User: A glutamate on a helix of my target, an anti-sigma-factor antagonist from Magnetococcales, lies against the CDR2 loop of a designed nanobody. Both chains are numbered sequentially, without antibody numbering.

Target: MIDFSVNDSGDTGTLVLSGGVTIQHAVQLKETLLEGISVAKRLVVNLSDLEKADLTAVQLLCAAHRSLNDKGKSLDIEGNIADAWHSAVKDSGYTGCINTNDRSGLWTGEGN

Starting nanobody: EVQLVESGGGLVQAGGSLRLSCVASGIIDDDDALAWYRQPPGNERDWVATIAGTLAYYADSVKGRFTVSRDNAKNTLYLQMNSLEPEDTATYYCWDQDRDIWGQGTLVTVSS

Predicted structure:
Amino acid sequence: MIDFSVNDSGDTGTLVLSGGVTIQHAVQLKETLLEGISVAKRLVVNLSDLEKADLTAVQLLCAAHRSLNDKGKSLDIEGNIADAWHSAVKDSGYTGCINTNDRSGLWTGEGN
Amino acid sequence: EVQLVESGGGLVQAGGSLRLSCVASGIIDDDDALAWYRQPPGNERDWVATIAGTLAYYADSVKGRFTVSRDNAKNTLYLQMNSLEPEDTATYYCWDQDRDIWGQGTLVTVSS
């Protein structure tokens, strides 16, 4: 499931990724991320209920992270990062965001 | 220098309608997120609505009653307010989120 809403502050959007988020969801995920980049100064992503992810999810979230940072905006994590996300980063070997501004460990593939 | 100027505020009876305008005096990116906030007397500024491109988002308290829109040719942001309630009484401000510029505000008073 991919769910986006604007918080009561008006400048922060929350994106919840739950269940399976894979290449089969690529169009929906891309469109939802573009919406969040457009409307919010700060995009908060919740990955705590993510059960399955792949390289597509990692690449799209990284592209959104970079796009937000290029505009002086931010992507942050709310809550715990599910093991499915860390496995997707590690199994794919994706390094496109490893050297970005990230205090959450989102891009390293390590489940600490 | 870009300035935002709100207009259209005034006194209106409960159940009535009012349309606010926010005119920009300089160059604003057509893709900027533009928003309405309001500050009730003695209270903090609350988010009302945001428009980014064709996407519009609303605070729960105004959904179905208020409509945000934008005329890029006129550099103007609008807020159509219908079914007004006394609780809608506030100074209404427009905000260009990407430039972080606020207007000076326009007062809306809804009498019962």

Reply: That is the target's Glu35, which shares a helix with Leu34, Ser38 and Val39. Nearby are Phe4 and Val6 on a strand, and the loop holding Asp8. All structures and outcomes here are computational predictions, with nothing measured. Each mutant carries swaps in the nanobody and is compared with the parent sequence, the best design so far.

User: Binder Leu55 packs on target Glu35, Trp95 packs on Asp11 and Lys41, and Asp100 grazes Lys41. Would L55H, W95Y and D100Q be worth keeping?

Reply: No, predicted binding declines sharply. His55 hydrogen-bonds to Glu35, but Tyr95 and Gln100 only brush Lys41. Losing the broad tryptophan ring may contribute, though the swaps cannot be separated.

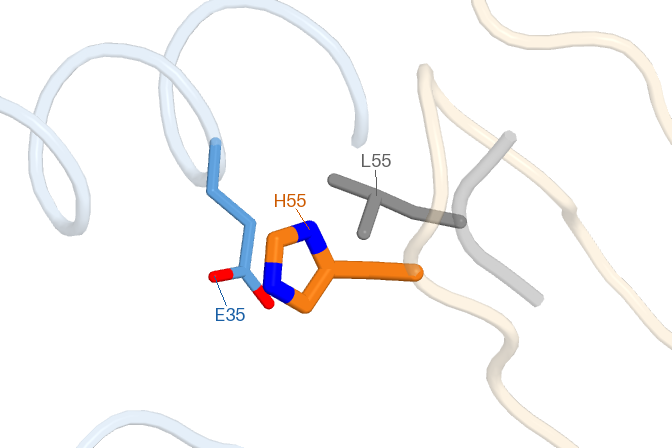
L55H beside target Glu35, with the old side chain gray, the new one orange and the target blue. Each close-up shows one of several predicted models, with close polar atoms joined by dashes; only those that persist from model to model count as bonds in the text.

User: Binder Ala52 rests on target Ser38 and Val39. Tyr57 covers Phe4, Val6, Glu35 and Val39 and hydrogen-bonds to Glu35. Is A52S with Y57F an upgrade or a downgrade?

Reply: A large predicted downgrade. Ser52 hydrogen-bonds to Ser38, but Phe57 loses Glu35, and binder Thr50 leaves Val39. The missing tyrosine hydroxyl or the extra bulk at 52 could be responsible.

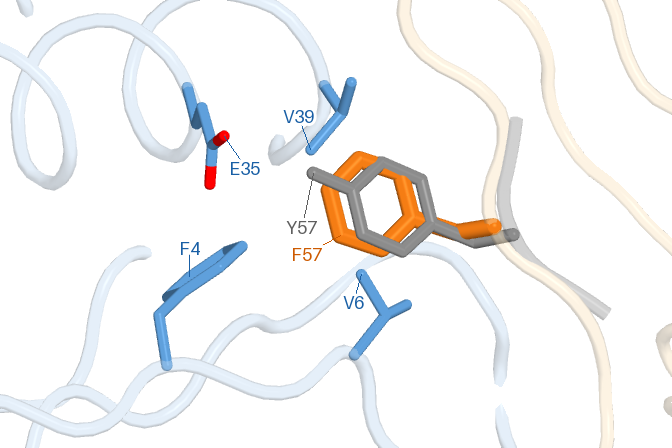
Y57F with target Phe4, Val6, Glu35 and Val39.

User: Those two residues and Leu55 all touch the target helix. With A52Q, L55F and Y57P, would the binder hold on more firmly?

Reply: No, far less firmly in the prediction, which finds no reliable binding arrangement. Proline removes the aromatic cover and constrains the backbone, while glutamine may crowd the helix.

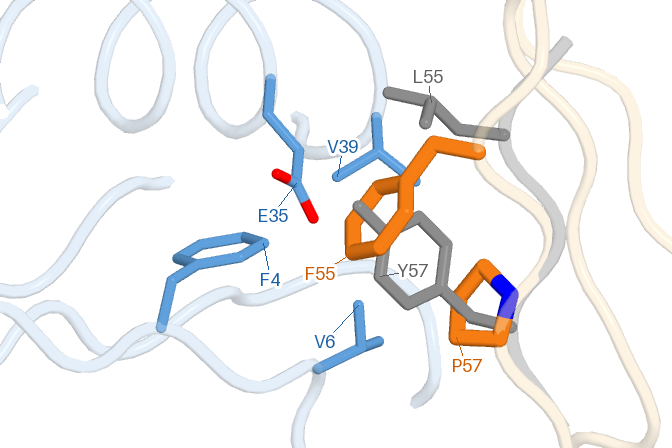
Y57P and L55F overlaid on the parent's pose, with target Phe4, Val6, Glu35 and Val39.

User: Is L55R alone, replacing the leucine against target Glu35, predicted to be the better binder?

Reply: No, it is predicted to be worse. Arg55 keeps the packing and adds a salt bridge to Glu35, while binder Asp60 comes near the similarly charged target Asp8. The charge pair apparently does not pay in this setting.

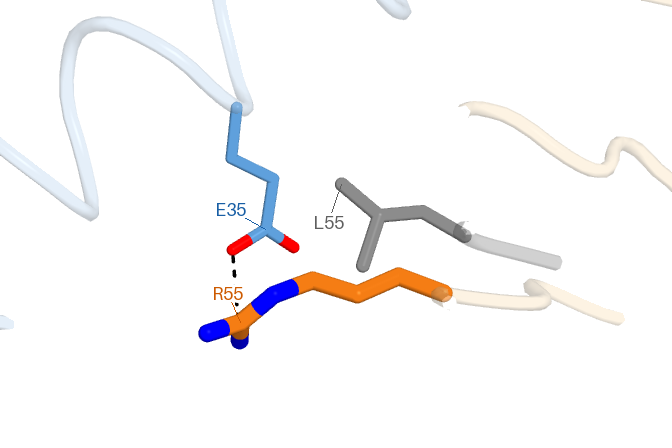
L55R beside target Glu35.

User: A52W, Y57V and W95N change the residues on the target's helix, strand and Lys41. Is this mutant predicted to bind more strongly?

Reply: No, it appears to bind much more weakly, and its placement is uncertain. It removes two aromatic contacts and puts a large ring where alanine probably fits snugly.

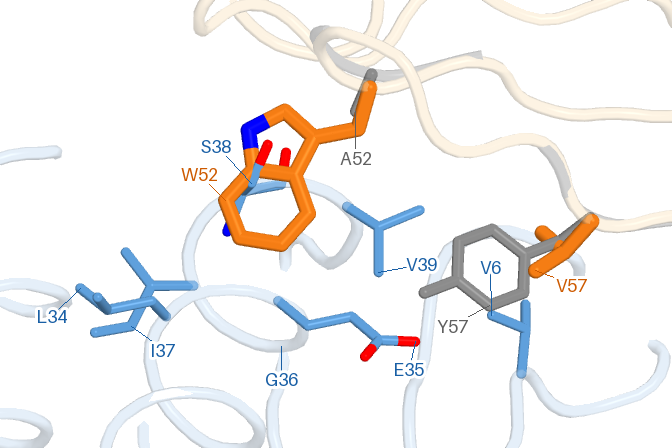
Y57V and A52W overlaid on the parent's pose, with target Val6 and Leu34 through Val39.

User: Binder Asp32 has no steady contact, Leu55 meets target Glu35, and Gln97 hydrogen-bonds to the Val39 backbone and packs on Lys41. Are D32E, L55R and Q97I worth adopting?

Reply: No, predicted binding falls steeply, with no dependable docking. L55R is already unfavorable in this parent, and isoleucine cannot supply glutamine's hydrogen bond, which may compound the loss.

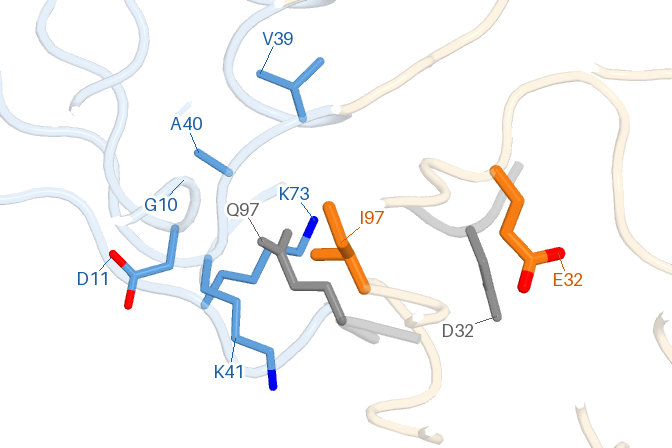
Q97I and D32E near target Val39, Ala40, Lys41 and Lys73.

User: Binder Gly53 has no steady target contact either. Is G53I an upgrade or a downgrade?

Reply: A predicted upgrade, and it joins the parent sequence. Ile53 packs on Leu34 and Glu35, and its backbone hydrogen-bonds to Glu35. Binder Thr54 gains bonds to Glu35, and Asp31 to Ser38, although Tyr37 and Tyr57 lose their bonds to Ser9 and Glu35. The hydrophobic side chain probably seats the loop against the helix.

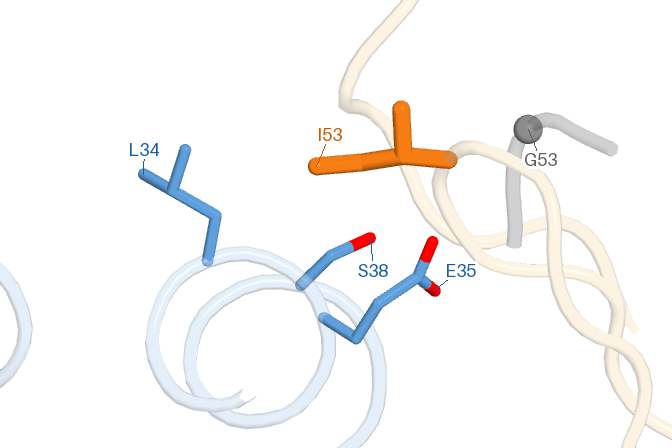
G53I with target Leu34, Glu35 and Ser38.

User: Binder Thr50 packs on target Val39. Would T50V give a firmer hold?

Reply: No, a much looser one is predicted. Val50 still packs on Val39, and binder Ala52 adds contact with Glu35, so the contacts do not explain it. The two side chains are similar in shape, which suggests that threonine's hydroxyl matters.

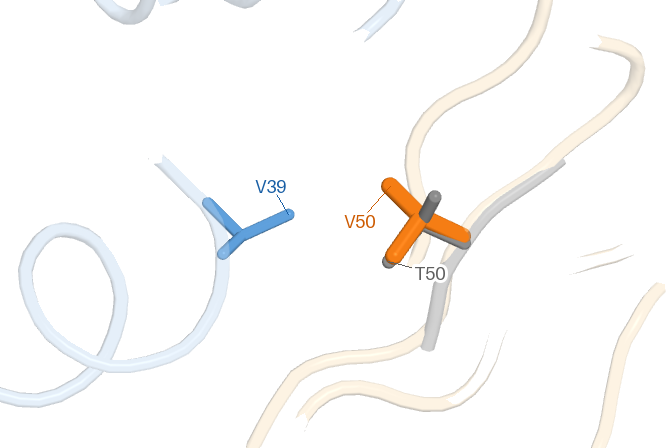
T50V beside target Val39.

User: Binder Thr54 bonds to target Glu35 through both backbone and side chain, while Leu55 bonds through its backbone and packs there. Is T54A with L55R predicted to be the better binder?

Reply: Yes, it is predicted to be better, and both swaps carry forward. Both backbone bonds survive, and binder Tyr57 regains its packing and hydrogen bond with Glu35. Arg55 forms no salt bridge here. Removing threonine's hydroxyl may free the glutamate for the tyrosine, though neither swap is isolated in this parent.

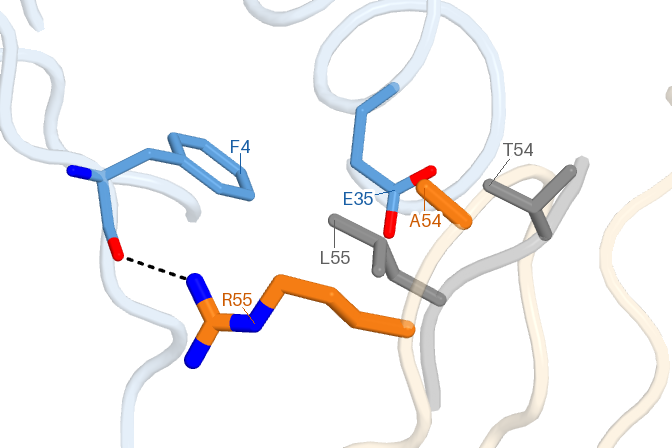
L55R and T54A with target Phe4 and Glu35.

User: Binder Ile53 now packs on target Leu34 and Ser38, and the backbones of Ile53 and Arg55 bond to Glu35. Is reverting with I53G and R55L predicted to strengthen binding?

Reply: No, binding appears far weaker. Leu55 packs on Glu35, but Gly53 loses steady contact, and the backbone bonds from binder Asp31, Ala54 and Asp60 disappear. That fits the idea that isoleucine holds the loop in place.

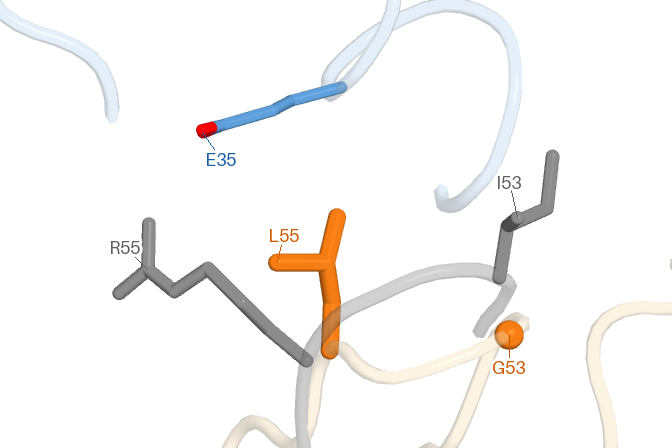
I53G and R55L near target Glu35, with the parent overlaid on the mutant's pose.

User: Binder Gln97 hydrogen-bonds to the backbone of target Ser38 and Val39. Would Q97I alone be worth keeping?

Reply: No, predicted binding declines. Ile97 packs on Val39, but those bonds vanish, as does the one from binder Asp31 to Ser38. The exposed backbone at the helix end seems to prefer a polar partner.

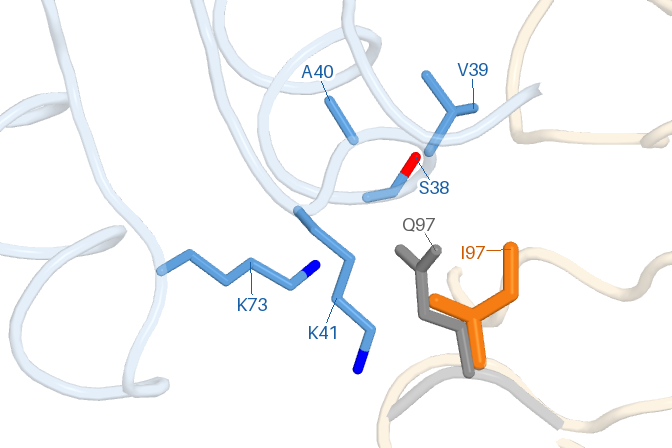
Q97I with target Ser38 through Lys41, and Lys73.

User: Binder Ala33 bonds to target Ser38 through its backbone, and Ile53 lies on Leu34 and Ser38. Is A33G with I53L an upgrade or a downgrade?

Reply: A downgrade in the prediction. Gly33 still bonds to Ser38, and Leu53 keeps isoleucine's contacts, so the cause is unclear. Glycine's flexibility or leucine's different branching might matter.

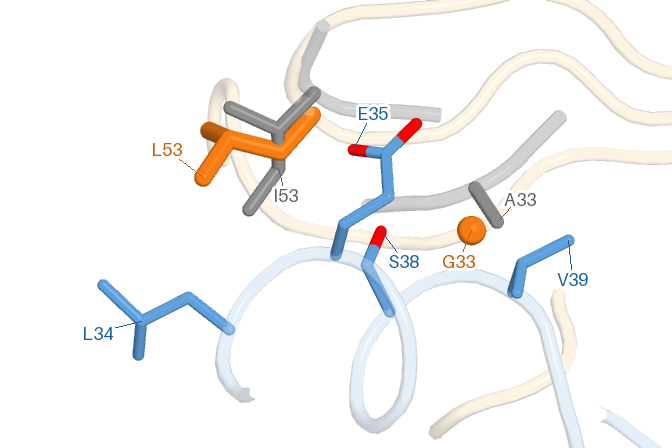
I53L and A33G with target Leu34, Glu35, Ser38 and Val39.

User: Binder Ile53 meets target Leu34, Tyr57 spans strand and helix, and Gln97 bonds to the helix end. Would I53E, Y57S and Q97R tighten the hold?

Reply: No, the predicted hold is far weaker, and no convincing complex emerges. Two nonpolar contact surfaces go at once, and arginine may be unwelcome near the target's lysines.

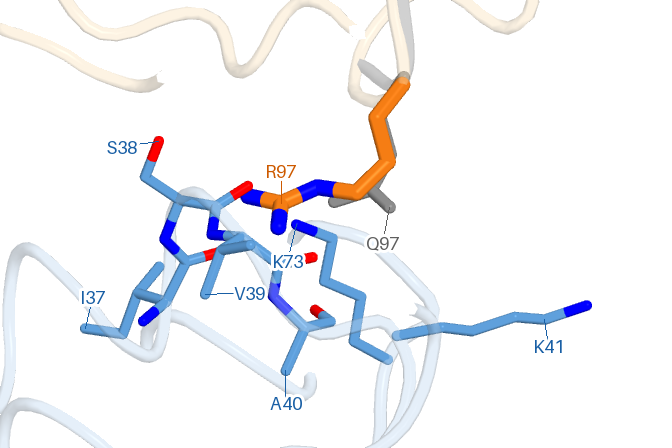
Q97R overlaid on the parent's pose, with target Ile37 through Lys41, and Lys73.

User: Binder Asp30 has no steady contact, Ala52 packs on target Val39, and Arg55 bonds to Glu35 through its backbone. Is the D30P, A52G and R55Y mutant predicted to be better?

Reply: Yes, it is predicted to be better and becomes the parent sequence. Tyr55 keeps the backbone bond and adds packing on Glu35. Gly52 only skims the helix, and Pro30 has no steady contact. Binder Ala33 gains packing on Val39, and Gln97 on Lys41. Glycine may allow a closer approach, but the credit belongs to the set.

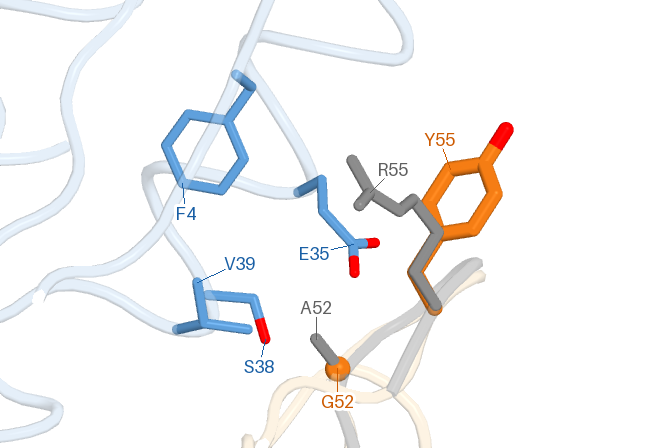
A52G and R55Y with target Phe4, Glu35, Ser38 and Val39.

User: Binder Thr50 sits on target Val39, and Gly52 skims the helix. Are T50R and G52S predicted to bind more strongly?

Reply: No, much more weakly, it appears, with no trustworthy pose. Both swaps add bulk near Val39, where room is probably scarce.

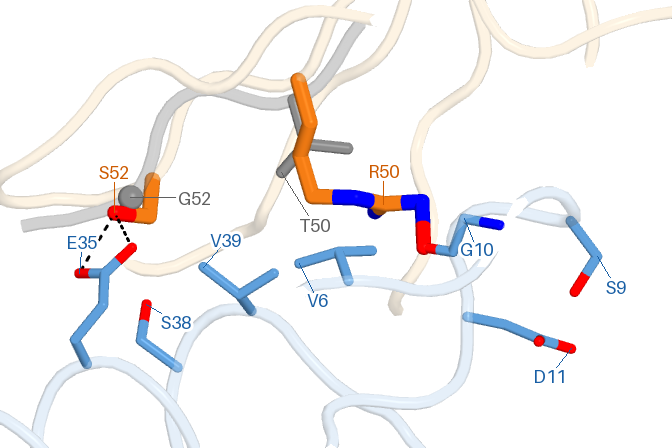
T50R and G52S near target Val6, Glu35, Ser38 and Val39.

User: Binder Ile53 packs on target Leu34, Glu35 and Ser38, Tyr55 packs on Glu35, and Ala59 grazes Asp8. Would I53E, Y55L and A59R be worth adopting?

Reply: No, predicted binding drops sharply. Arg59 gains a salt bridge to Asp8, but Glu53 hardly reaches Glu35, and Leu55 keeps only its backbone bond. Binder Ala33 and Ala54 lose theirs. Lost packing and repulsion between the glutamates plausibly outweigh the new charge pair.

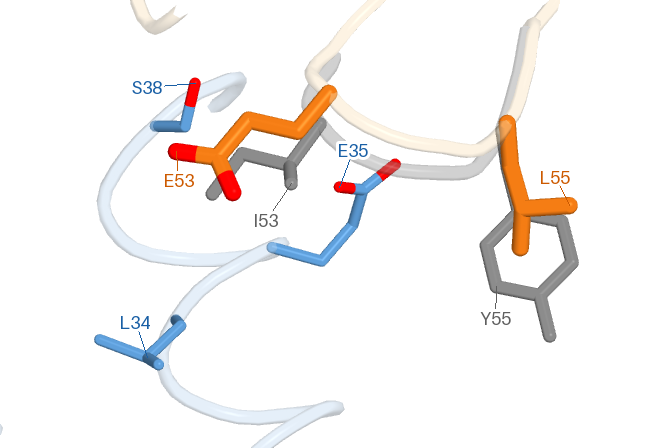
I53E and Y55L with target Leu34, Glu35 and Ser38.

User: Binder Ala33 bonds to target Ser38 and packs on Val39, which Gly52 also brushes. Is A33S with G52E an upgrade or a downgrade?

Reply: A large predicted downgrade, without a credible docking position. Glutamate at 52 would bring bulk and negative charge close to Glu35, a likely problem.

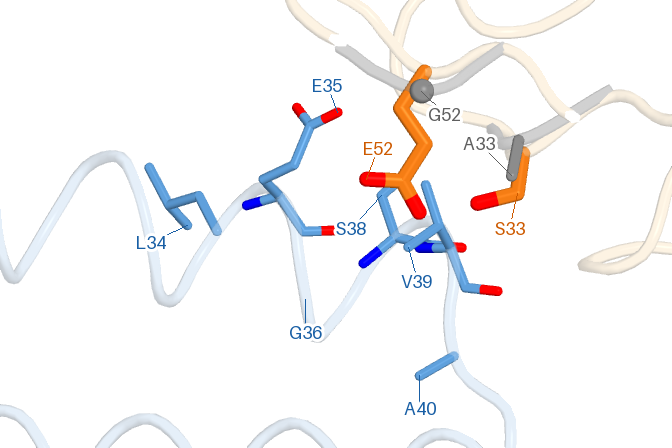
G52E and A33S overlaid on the parent's pose, near target Glu35, Ser38 and Val39.

User: Binder Ala33 and Gly52 face the target helix, and Asp98 forms salt bridges with Lys71 and Lys73. Would A33H, G52R and D98L hold on more firmly?

Reply: No, far less firmly by prediction, and the binder's placement is unresolved. Two small residues become bulky and leucine cannot pair with the lysines, so several causes are possible.

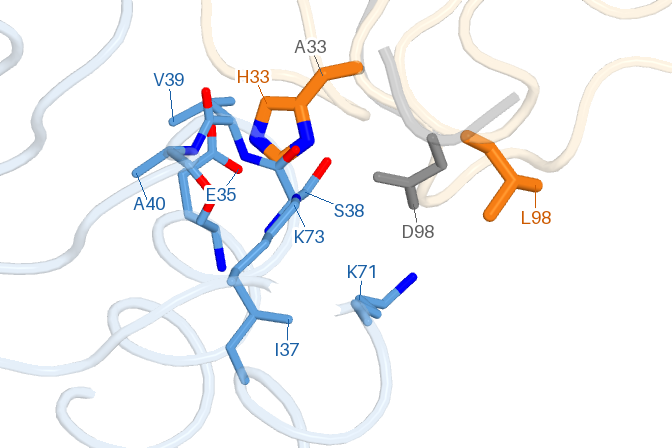
A33H and D98L overlaid on the parent's pose, near target Ser38, Val39, Lys71 and Lys73.

User: Which design comes out best, and what does this target want?

Reply: The best carries D30P, A52G, G53I, T54A and L55Y relative to the start. It is predicted to bind far better, with a confidently modelled interface.

Final nanobody: EVQLVESGGGLVQAGGSLRLSCVASGIIDPDDALAWYRQPPGNERDWVATIGIAYAYYADSVKGRFTVSRDNAKNTLYLQMNSLEPEDTATYYCWDQDRDIWGQGTLVTVSS

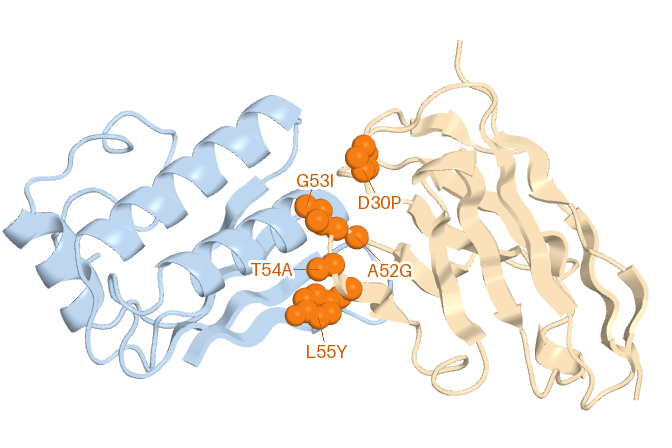
The whole final complex, with the target pale blue, the binder pale orange and the side chains that differ from the start as orange spheres.

The predictions favor a CDR2 loop fitted closely around target Glu35, with backbone hydrogen bonds from binder positions 53 to 55. Isoleucine at 53 covers target Leu34 and is the clearest single gain. Tyr57 spans the target's Phe4, Val6 and Val39 while bonding to Glu35. Alanine at 54 and tyrosine at 55 suit this arrangement, though both arrive alongside other swaps.

Around target Val39, the predictions favor threonine at binder position 50, alanine at 33 and glycine or alanine at 52. Binder Gln97 supplies polar bonds to the helix end. At the edges, the best design keeps Trp47 on the target's Asp8 loop, Trp95 on Lys41 and Asp98 paired with Lys71 and Lys73.

Avoid making 50 or 97 purely hydrophobic. On the evidence of combined swaps, also avoid bulk at 33 or 52, an acid at 53 and replacing Tyr57. A new salt bridge is no guarantee of stronger predicted binding here, where a close fit to the helix seems to count for more.